# Antibody Fv changes against a VRR-NUC domain-containing protein

Target, a VRR-NUC domain-containing protein: MRHLEDNLQKSIIKYWDLKYPKWKKRLACVPNGGKRNAIEAAKFKQMGVRAGFPDLILLIPNKFYPFCGIELKIKTGRQSEHQKEYQKEFESIGAKYVVVRSLDEFIKVVNDYLKYV

Starting Fv: VH: QVQLVQSGGEVKKPGASVKVSCKASGYTISDYPISWVRQAPGQGLEWMGWIYGYIRRINYEQKFQGRVTMTTDTSTGTAYMELRSLTSDDTAVYYCARDHHDEETGITVLAMGVWGQGTTVTVSS VL: DIQLTQSPDSLAVSLGERATINCKSSQSLYKSLLEKNELAWYQQKPGQPPKLLIYWASKRISGVPDRFSGSGSGTDFTLTISSLQAEDVAVYYCQQYKSPDLTFGGGTKVDIK

Predicted starting complex, target first:
């Protein structure tokens, strides 16, 4: 599961960097996974790592949304309760939130989002 | 080819409502905002609002908020604009319009590239 | 809201001469993300719906004659008809779409002198 999501994320970043080189910095990862010992996990929490934050942030405003949070899932994977809370946070300020399960879905979401930049 | 065809002209009394239709062909109506623009005799263009089915958003111009309702029917490909509590100041030609898509960049602008033929609404006592 | 002021309200120009129409915006229409100004120009002849001529301040719609050109940036914009033809007699409107709350200028009537 984790390796499949990592591979999906890598393919998305590769696609983005090749297709939109002038906007390379506009799509960024928020590292929120990985094994951590108790000391390391406490440190990252103190530094502001938040459970459920979207895997990727698209920092491009369009006519309708100030930015888009992108949550990656494999197959029929479901949002955690923390992820559902962050969806509500994003939507409460008018931001877009999407769940993406494939590169093809990412391409469609991005094409639709960038249509009205 | 994209076309917008509007319903016929109407004569209304003050206090009544009018509902103008705009049938889209050549594209899926929910894929673009539809703007409604009116023009009183001898006057300029006045934007009333737009409705965008894909994201389920409606944006009304402040002047019309509370008096106007914009809807779409995806099954028939038709947009509607209803204006309530009509006065003689609402006598105008009402247009629907769709945004222009730039093929070179893949970006669509909120400038109106396709227009309906217009629907004349006359409000007389 | 972003207000657009067109000038003049009307002008008369001899056939083959230059017509110049100005549009001033209350706020900058420049979108740095796209490096474009979000202003459009329309032509409207009597009894017809408006016709989009120019978007992004200077980009002509396919089929619009080369004598129509748009220029300007930020808050000040110009539509130029380099050699006025009889069929160019119309009212011209600017429109901003920097905001999703769209607004039109008041219009400029162009006639033959």
């Amino acid at each position: 599961m984790r390796h499949l999501e990592d591979n999906l994320q890598k393919s998305i970043i590769k696609y983005w960097d090749l297709k939109y080189p002038k906007w390379k910095k506009r799509l960024a990862c928020v590292p929120n996974g990985g094994k951590r010992n108790a000391i390391e996990a406490a440190k990252f929490k103190q530094m502001g790592v938040r459970a459920g934050f979207p895997d990727l942030i698209l920092l491009i405003p369009n006519k309708f949304y100030p930015f888009c949070g992108i949550e990656l899932k494999i197959k029929t994977g479901r949002q955690s309760e923390h992820q559902k809370e962050y969806q509500k946070e994003f939507e409460s300020i008018g931001a877009k939130y999407v769940v993406v399960r494939s590169l093809d879905e990412f391409i469609k979401v991005v094409n639709d989002y960038l249509k009205y930049v | 080819q994209v076309q917008l065809v509007q319903s016929g002209g109407e004569v209304k009394k003050p206090g009544a409502s009018v509902k103008v239709s705009c049938k889209a062909s050549g594209y899926t109506i929910s894929d673009y905002p539809i703007s409604w623009v009116r023009q009183a005799p001898g006057q300029g263009l006045e934007w009333m609002g737009w409705i965008y089915g894909y994201i389920r958003r409606i944006n009304y111009e402040q002047k019309f908020q509370g008096r106007v309702t914009m809807t779409t029917d995806t099954s028939t490909g038709t947009a509607y604009m209803e204006l309530r509590s009509l006065t003689s100041d609402d006598t105008a030609v009402y247009y629907c319009a769709r945004d222009h898509h730039d093929e070179e960049t893949g970006i669509t602008v909120l400038a109106m590239g396709v227009w309906g033929q217009g629907t004349t609404v006359t409000v007389s006592s | 809201d972003i207000q657009l002021t067109q000038s003049p309200d009307s002008l008369a120009v001899s056939l083959g001469e230059r017509a110049t129409i100005n549009c001033k915006s209350s706020q900058s229409l420049y979108k740095s993300l796209l490096e474009k100004n979000e202003l459009a120009w329309y032509q409207q002849k009597p009894g017809q719906p408006p016709k989009l001529l120019i978007y992004w301040a200077s980009k002509r719609i396919s089929g619009v004659p080369d004598r129509f050109s748009g220029s300007g940036s930020g808050t000040d914009f110009t539509l130029t008809i380099s050699s006025l033809q009889a069929e160019d007699v119309a009212v011209y409107y600017c429109q901003q779409y920097k905001s999703p709350d769209l607004t039109f200028g008041g219009g400029t009537k162009v006639d033959i002198k």

The site centers on two target loops, one carrying K63, F64 and Y65, the other Y116 and V117, just past the helix bearing D112 and K115. At the start, the heavy chain surrounds F64 and Y116, while the light chain meets W23, K63 and V117.

Numbering is sequential along each chain. Fv residues are marked heavy-chain or light-chain, and unmarked residues are the target's. All structures and outcomes here come from a structural model, so they are plausible predictions that no measurement has checked.

Mutant 1. Light-chain K31N is predicted to stabilize the complex and becomes the incumbent. The lysine, in CDR-L1, sits near the like charge of K63, whereas the neutral asparagine hydrogen bonds to the V117 backbone. Relief of repulsion and the new bond probably both help, although some heavy-chain contacts with K115 and Y116 lapse.

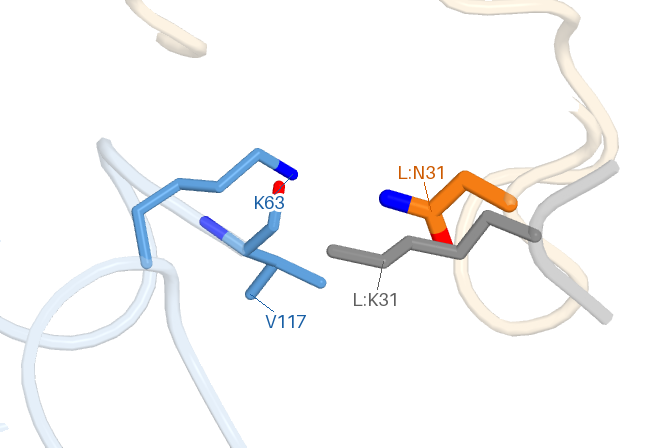
Light-chain K31N with K63 and V117, showing the old side chain in gray, the new one in orange and target residues in blue. Dashes in these pictures mark polar contacts in a single prediction; some don't hold up in repeat predictions, and the text doesn't count them.

Mutant 2. Heavy-chain R57K and L110Y give a large predicted loss. In CDR-H2, lysine lies against F64 and Y65 but lacks arginine's hydrogen bond to the F64 backbone. In CDR-H3, tyrosine keeps leucine's contacts with K63 and Y116 and adds F64. Either the missing bond or the bulkier ring could be responsible.

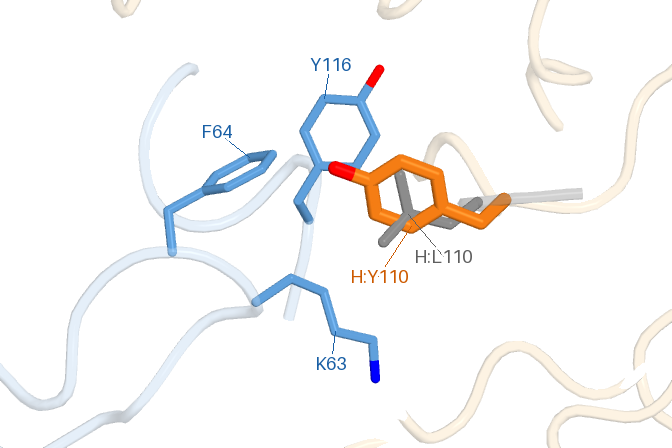
Heavy-chain L110Y with target K63, F64 and Y116.

Mutant 3. Light-chain P100W is predicted to destabilize the complex strongly. The CDR-L3 proline only grazes K63, while tryptophan bonds to its backbone and rests against K63 and F64. These added contacts do not explain the loss; the loop may need proline's rigidity or small size.

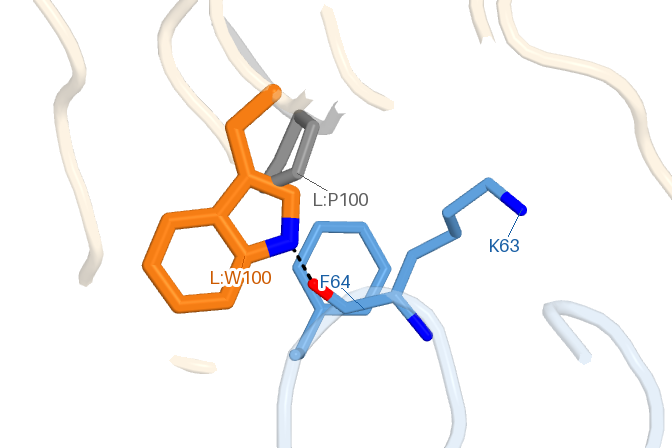
Light-chain P100W with target K63 and F64.

Mutant 4. Light-chain N31D is a predicted loss. The bond to the V117 backbone disappears, and aspartate forms no salt bridge with nearby K63. This suggests that asparagine's hydrogen-bond donor is worth more here than a complementary charge.

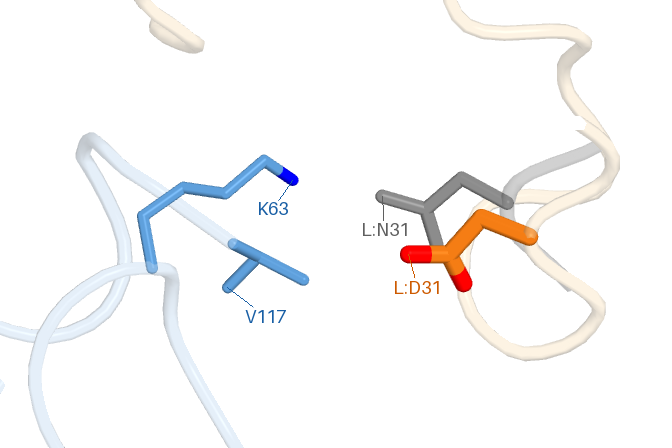
Light-chain N31D with target K63 and V117.

Mutant 5. Together, heavy-chain Y32E and Y52L are predicted to destabilize the complex. Glutamate turns a marginal CDR-H1 contact with Y116 into a salt bridge with K115, and leucine in CDR-H2 still meets F64 and Y116. However, the hydrogen bonds from heavy-chain Y54 to D112 and from heavy-chain D99 to Y116 break, so one or both tyrosines may help position their neighbors.

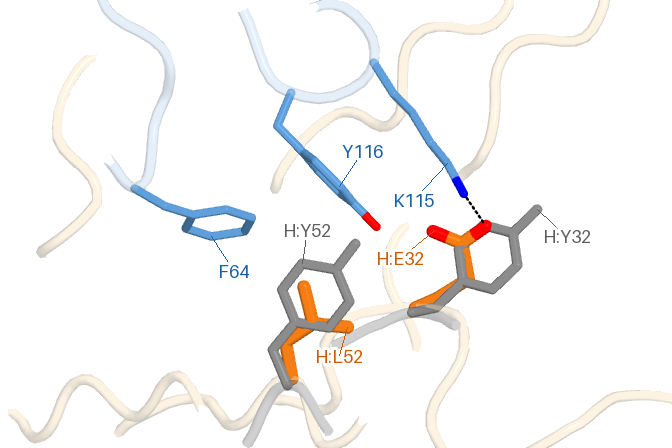
Heavy-chain Y52L and Y32E with target F64, K115 and Y116.

Mutant 6. Heavy-chain I55M, G106W and L110W bring a large predicted loss. Methionine covers F64 and Y65 as isoleucine does, and heavy-chain position 106 stays at the fringe of K115. Heavy-chain W110 adds contact with F64, while Y116 switches its hydrogen bond from heavy-chain D99 to heavy-chain Y52. Extra bulk may disturb the fit around Y116.

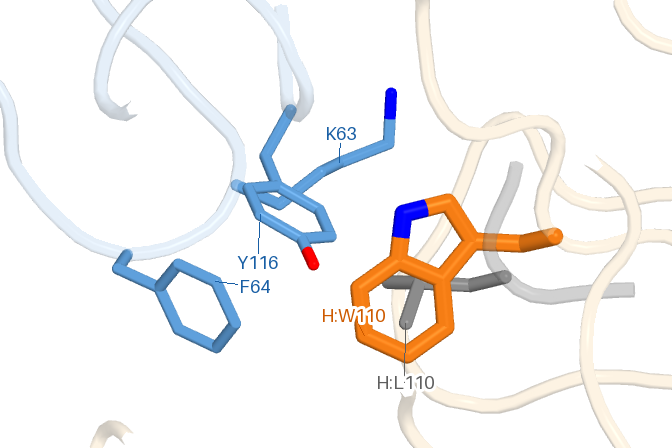
Heavy-chain L110W with target K63, F64 and Y116.

Mutant 7. With heavy-chain I107L, T108V and V109Y, the complex is predicted to be much less stable. The tyrosine reaches F64 and Y116 from a previously disengaged position, but the other two residues let go of the target. The backbone pairing with K115 and the bond from heavy-chain D99 to Y116 both vanish, suggesting an unfavorable shift of CDR-H3.

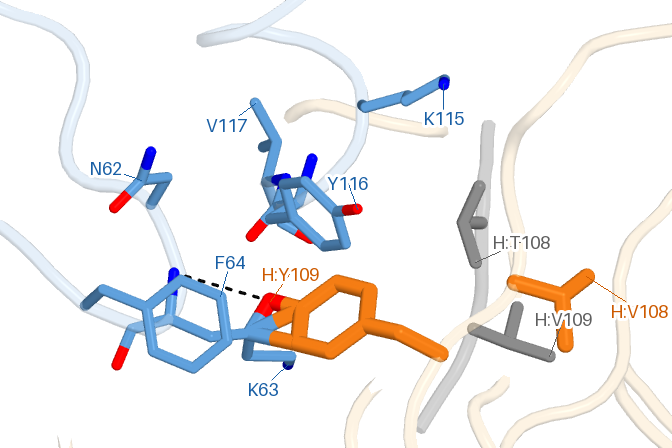
Heavy-chain V109Y and T108V with target residues including F64, K115 and Y116.

Mutant 8. Heavy-chain D99V and L110D with light-chain N31W are predicted to destabilize the complex severely. The old residues supply hydrogen bonds to Y116 and V117 and nonpolar contact with K63 and Y116. The mutant cannot be placed reliably on the target, so its new contacts are unknown.

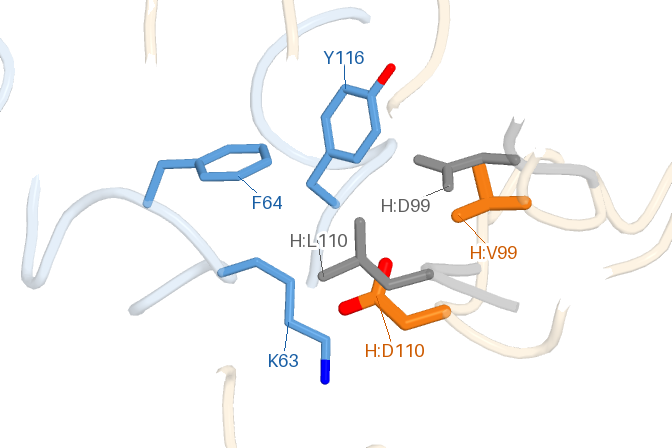
Heavy-chain L110D and D99V with target K63, F64 and Y116.

Mutant 9. Heavy-chain Y54V leaves predicted stability about the same, and the incumbent stays. The CDR-H2 tyrosine leans on D112 and hydrogen bonds to it, while valine makes no lasting contact. That interaction appears dispensable, so its disappearance is unlikely to explain mutant 5 alone.

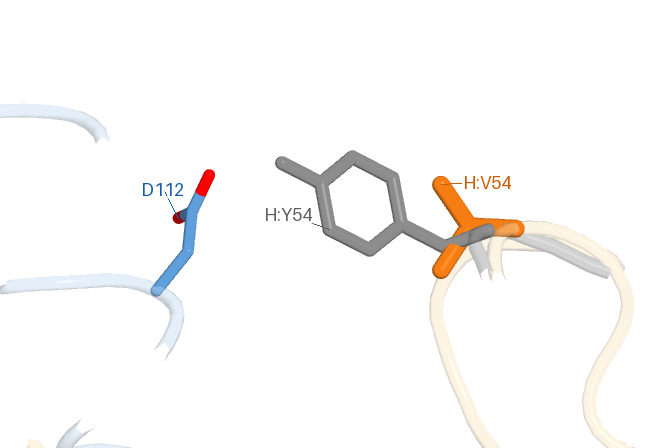
Heavy-chain Y54V with target D112.

Mutant 10. Heavy-chain P33I, G106D and I107Q yield a predicted gain, and all three join the incumbent. Where the CDR-H1 proline meets only Y116, isoleucine spans F64 and Y116 and makes a backbone hydrogen bond to the latter, plausibly through the NH that proline lacks. In CDR-H3, glutamine replaces a glancing contact with a bond to the L114 backbone, while aspartate has no steady partner. The credit cannot be divided among the three.

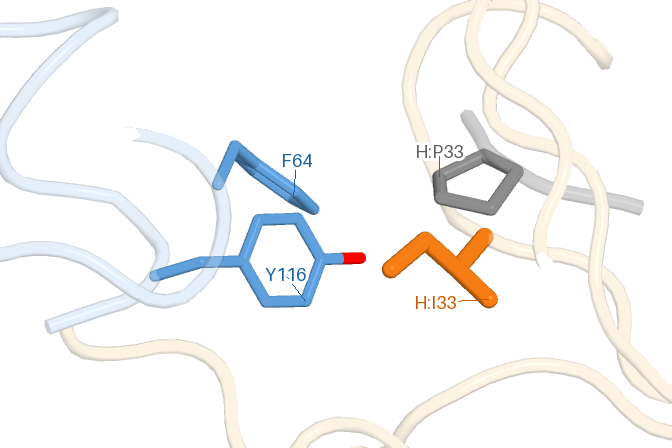
Heavy-chain P33I with target F64 and Y116.

Mutant 11. Heavy-chain L110H with light-chain L34V and P100I produces a predicted loss. Histidine gives up leucine's contact with K63 and hardly reaches Y116, and the shorter valine keeps V117 but loses W23. Isoleucine settles against K63, yet light-chain Y97 loses its backbone bond to that residue. Thinner nonpolar contact is one likely cause.

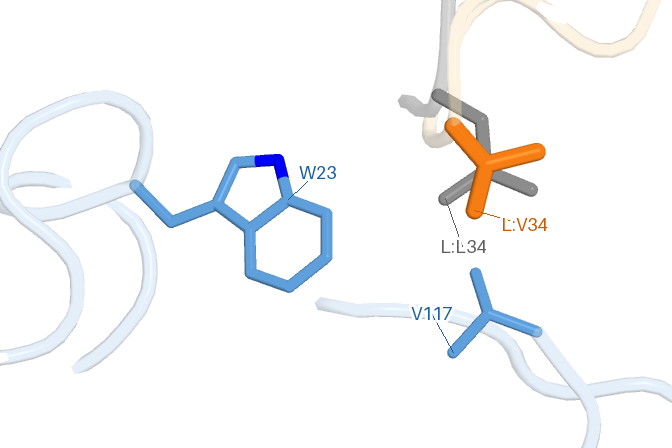
Light-chain L34V with target W23 and V117.

Mutant 12. Heavy-chain W50P and light-chain L34M are predicted to destabilize the complex greatly. Proline abandons tryptophan's contact with F64, and methionine retains V117 without W23. Heavy-chain Y52, Y54 and R57 also lose contacts, as might follow if proline distorts the strand leading into CDR-H2.

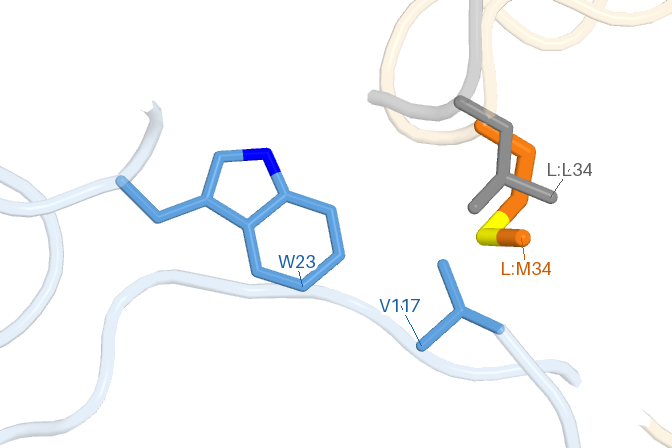
Light-chain L34M with target W23 and V117.

Mutant 13. Light-chain L33S is predicted to be roughly neutral and is not kept. Serine preserves the backbone bond to W23 and trades leucine's contacts with P61 and V117 for a hydrogen bond to R26. The exchange seems about even, although light-chain K98 also loses a backbone bond to K63.

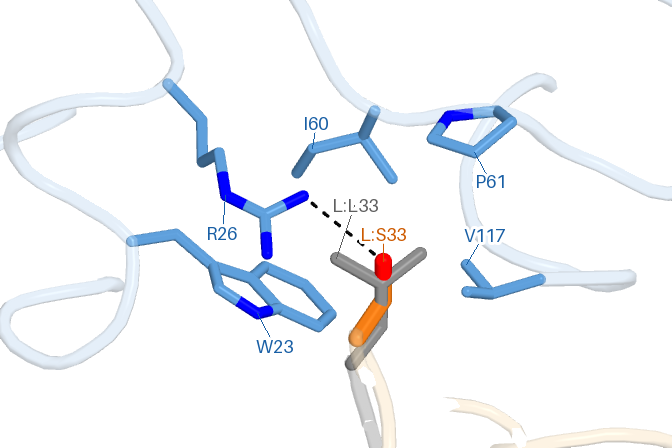
Light-chain L33S with target W23, R26, I60, P61 and V117.

Mutant 14. Heavy-chain R57K and L110M make little predicted difference, so the incumbent stands. Lysine again touches F64 without bonding to its backbone, and methionine adds F64 to leucine's contacts. This points toward the rigid tyrosine as the problem in mutant 2, though the background differs and methionine could be offsetting a cost of lysine.

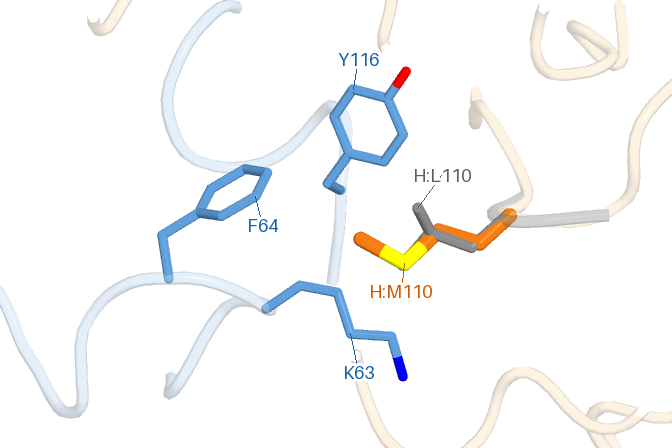
Heavy-chain L110M with target K63, F64 and Y116.

Mutant 15. Heavy-chain T108G and V109T are predicted to stabilize the complex and are carried forward. Glycine sheds threonine's side-chain contacts with K115 and Y116 but keeps the backbone pairing with K115, and heavy-chain position 109 remains peripheral. Heavy-chain H101 now lies against both target residues and bonds to Y116, while some CDR-H1 contacts fade. A smaller, more flexible residue may let CDR-H3 settle closer, but neither change is tested alone.

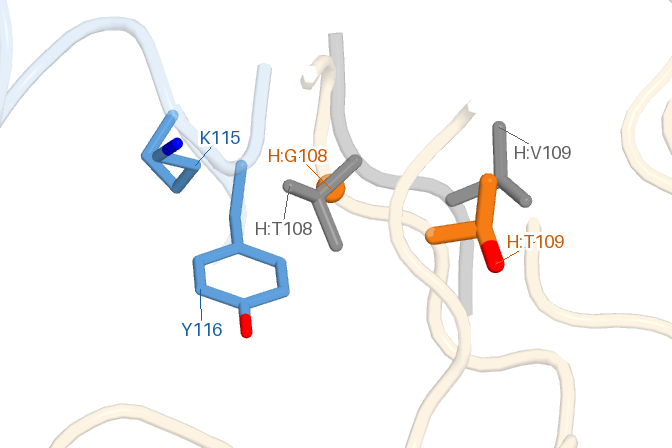
Heavy-chain T108G and V109T with target K115 and Y116.

Mutant 16. Heavy-chain I33E, W50L and R57V cause a large predicted loss. Glutamate engages Y116 but drops isoleucine's contact with F64. The smaller leucine and valine still touch F64, though arginine's bond to its backbone is gone, and heavy-chain Y52 turns from F64 to D112. The enclosure around the F64 ring probably loosens.

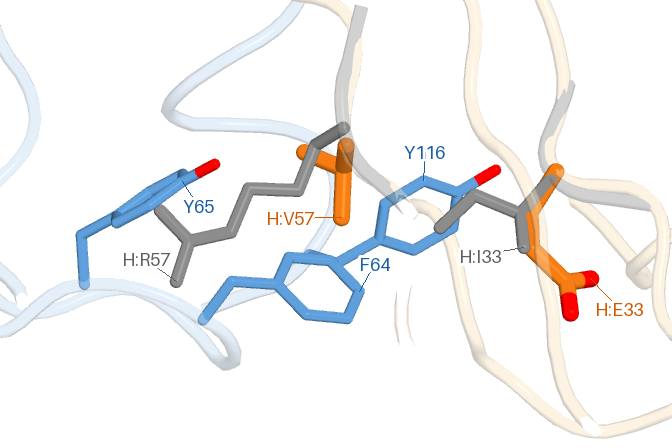
Heavy-chain R57V and I33E with target F64, Y65 and Y116, the old binder laid onto the new pose.

The best design is mutant 15, a large predicted gain over the start with a confidently modelled interface. It carries light-chain K31N and heavy-chain P33I, G106D, I107Q, T108G and V109T.

Final Fv: VH: QVQLVQSGGEVKKPGASVKVSCKASGYTISDYIISWVRQAPGQGLEWMGWIYGYIRRINYEQKFQGRVTMTTDTSTGTAYMELRSLTSDDTAVYYCARDHHDEETDQGTLAMGVWGQGTTVTVSS VL: DIQLTQSPDSLAVSLGERATINCKSSQSLYNSLLEKNELAWYQQKPGQPPKLLIYWASKRISGVPDRFSGSGSGTDFTLTISSLQAEDVAVYYCQQYKSPDLTFGGGTKVDIK

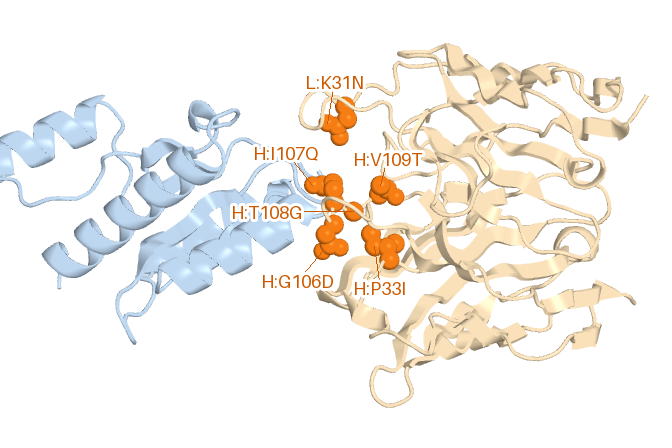
The whole final complex, with the target pale blue, the binder pale orange and side chains that differ from the start as orange spheres.

Against this target, the predictions favor a nonpolar and aromatic enclosure for F64, built from heavy-chain I33, W50, Y52 and I55, with heavy-chain R57 alongside. Y116 shares part of that enclosure and takes hydrogen bonds from heavy-chain D99 and H101. The target's terminal backbone suits polar partners: heavy-chain Q107 at L114 and K115, the backbone of heavy-chain G108 at K115, and light-chain N31 at V117, where the amide outperforms both lysine and aspartate. Acids at heavy-chain 106 and light-chain 38 pair with K115 and K63, respectively.

The predictions tolerate valine at heavy-chain 54 and serine at light-chain 33. They favor leucine or methionine at heavy-chain 110, where ring-bearing and acidic replacements appear only in losing mutants, always alongside other changes. They disfavor tryptophan at light-chain 100, combinations that strip the F64 enclosure, and those that separate heavy-chain D99 from Y116. Extra contacts from a bulky side chain are, on their own, a poor guide to predicted stability.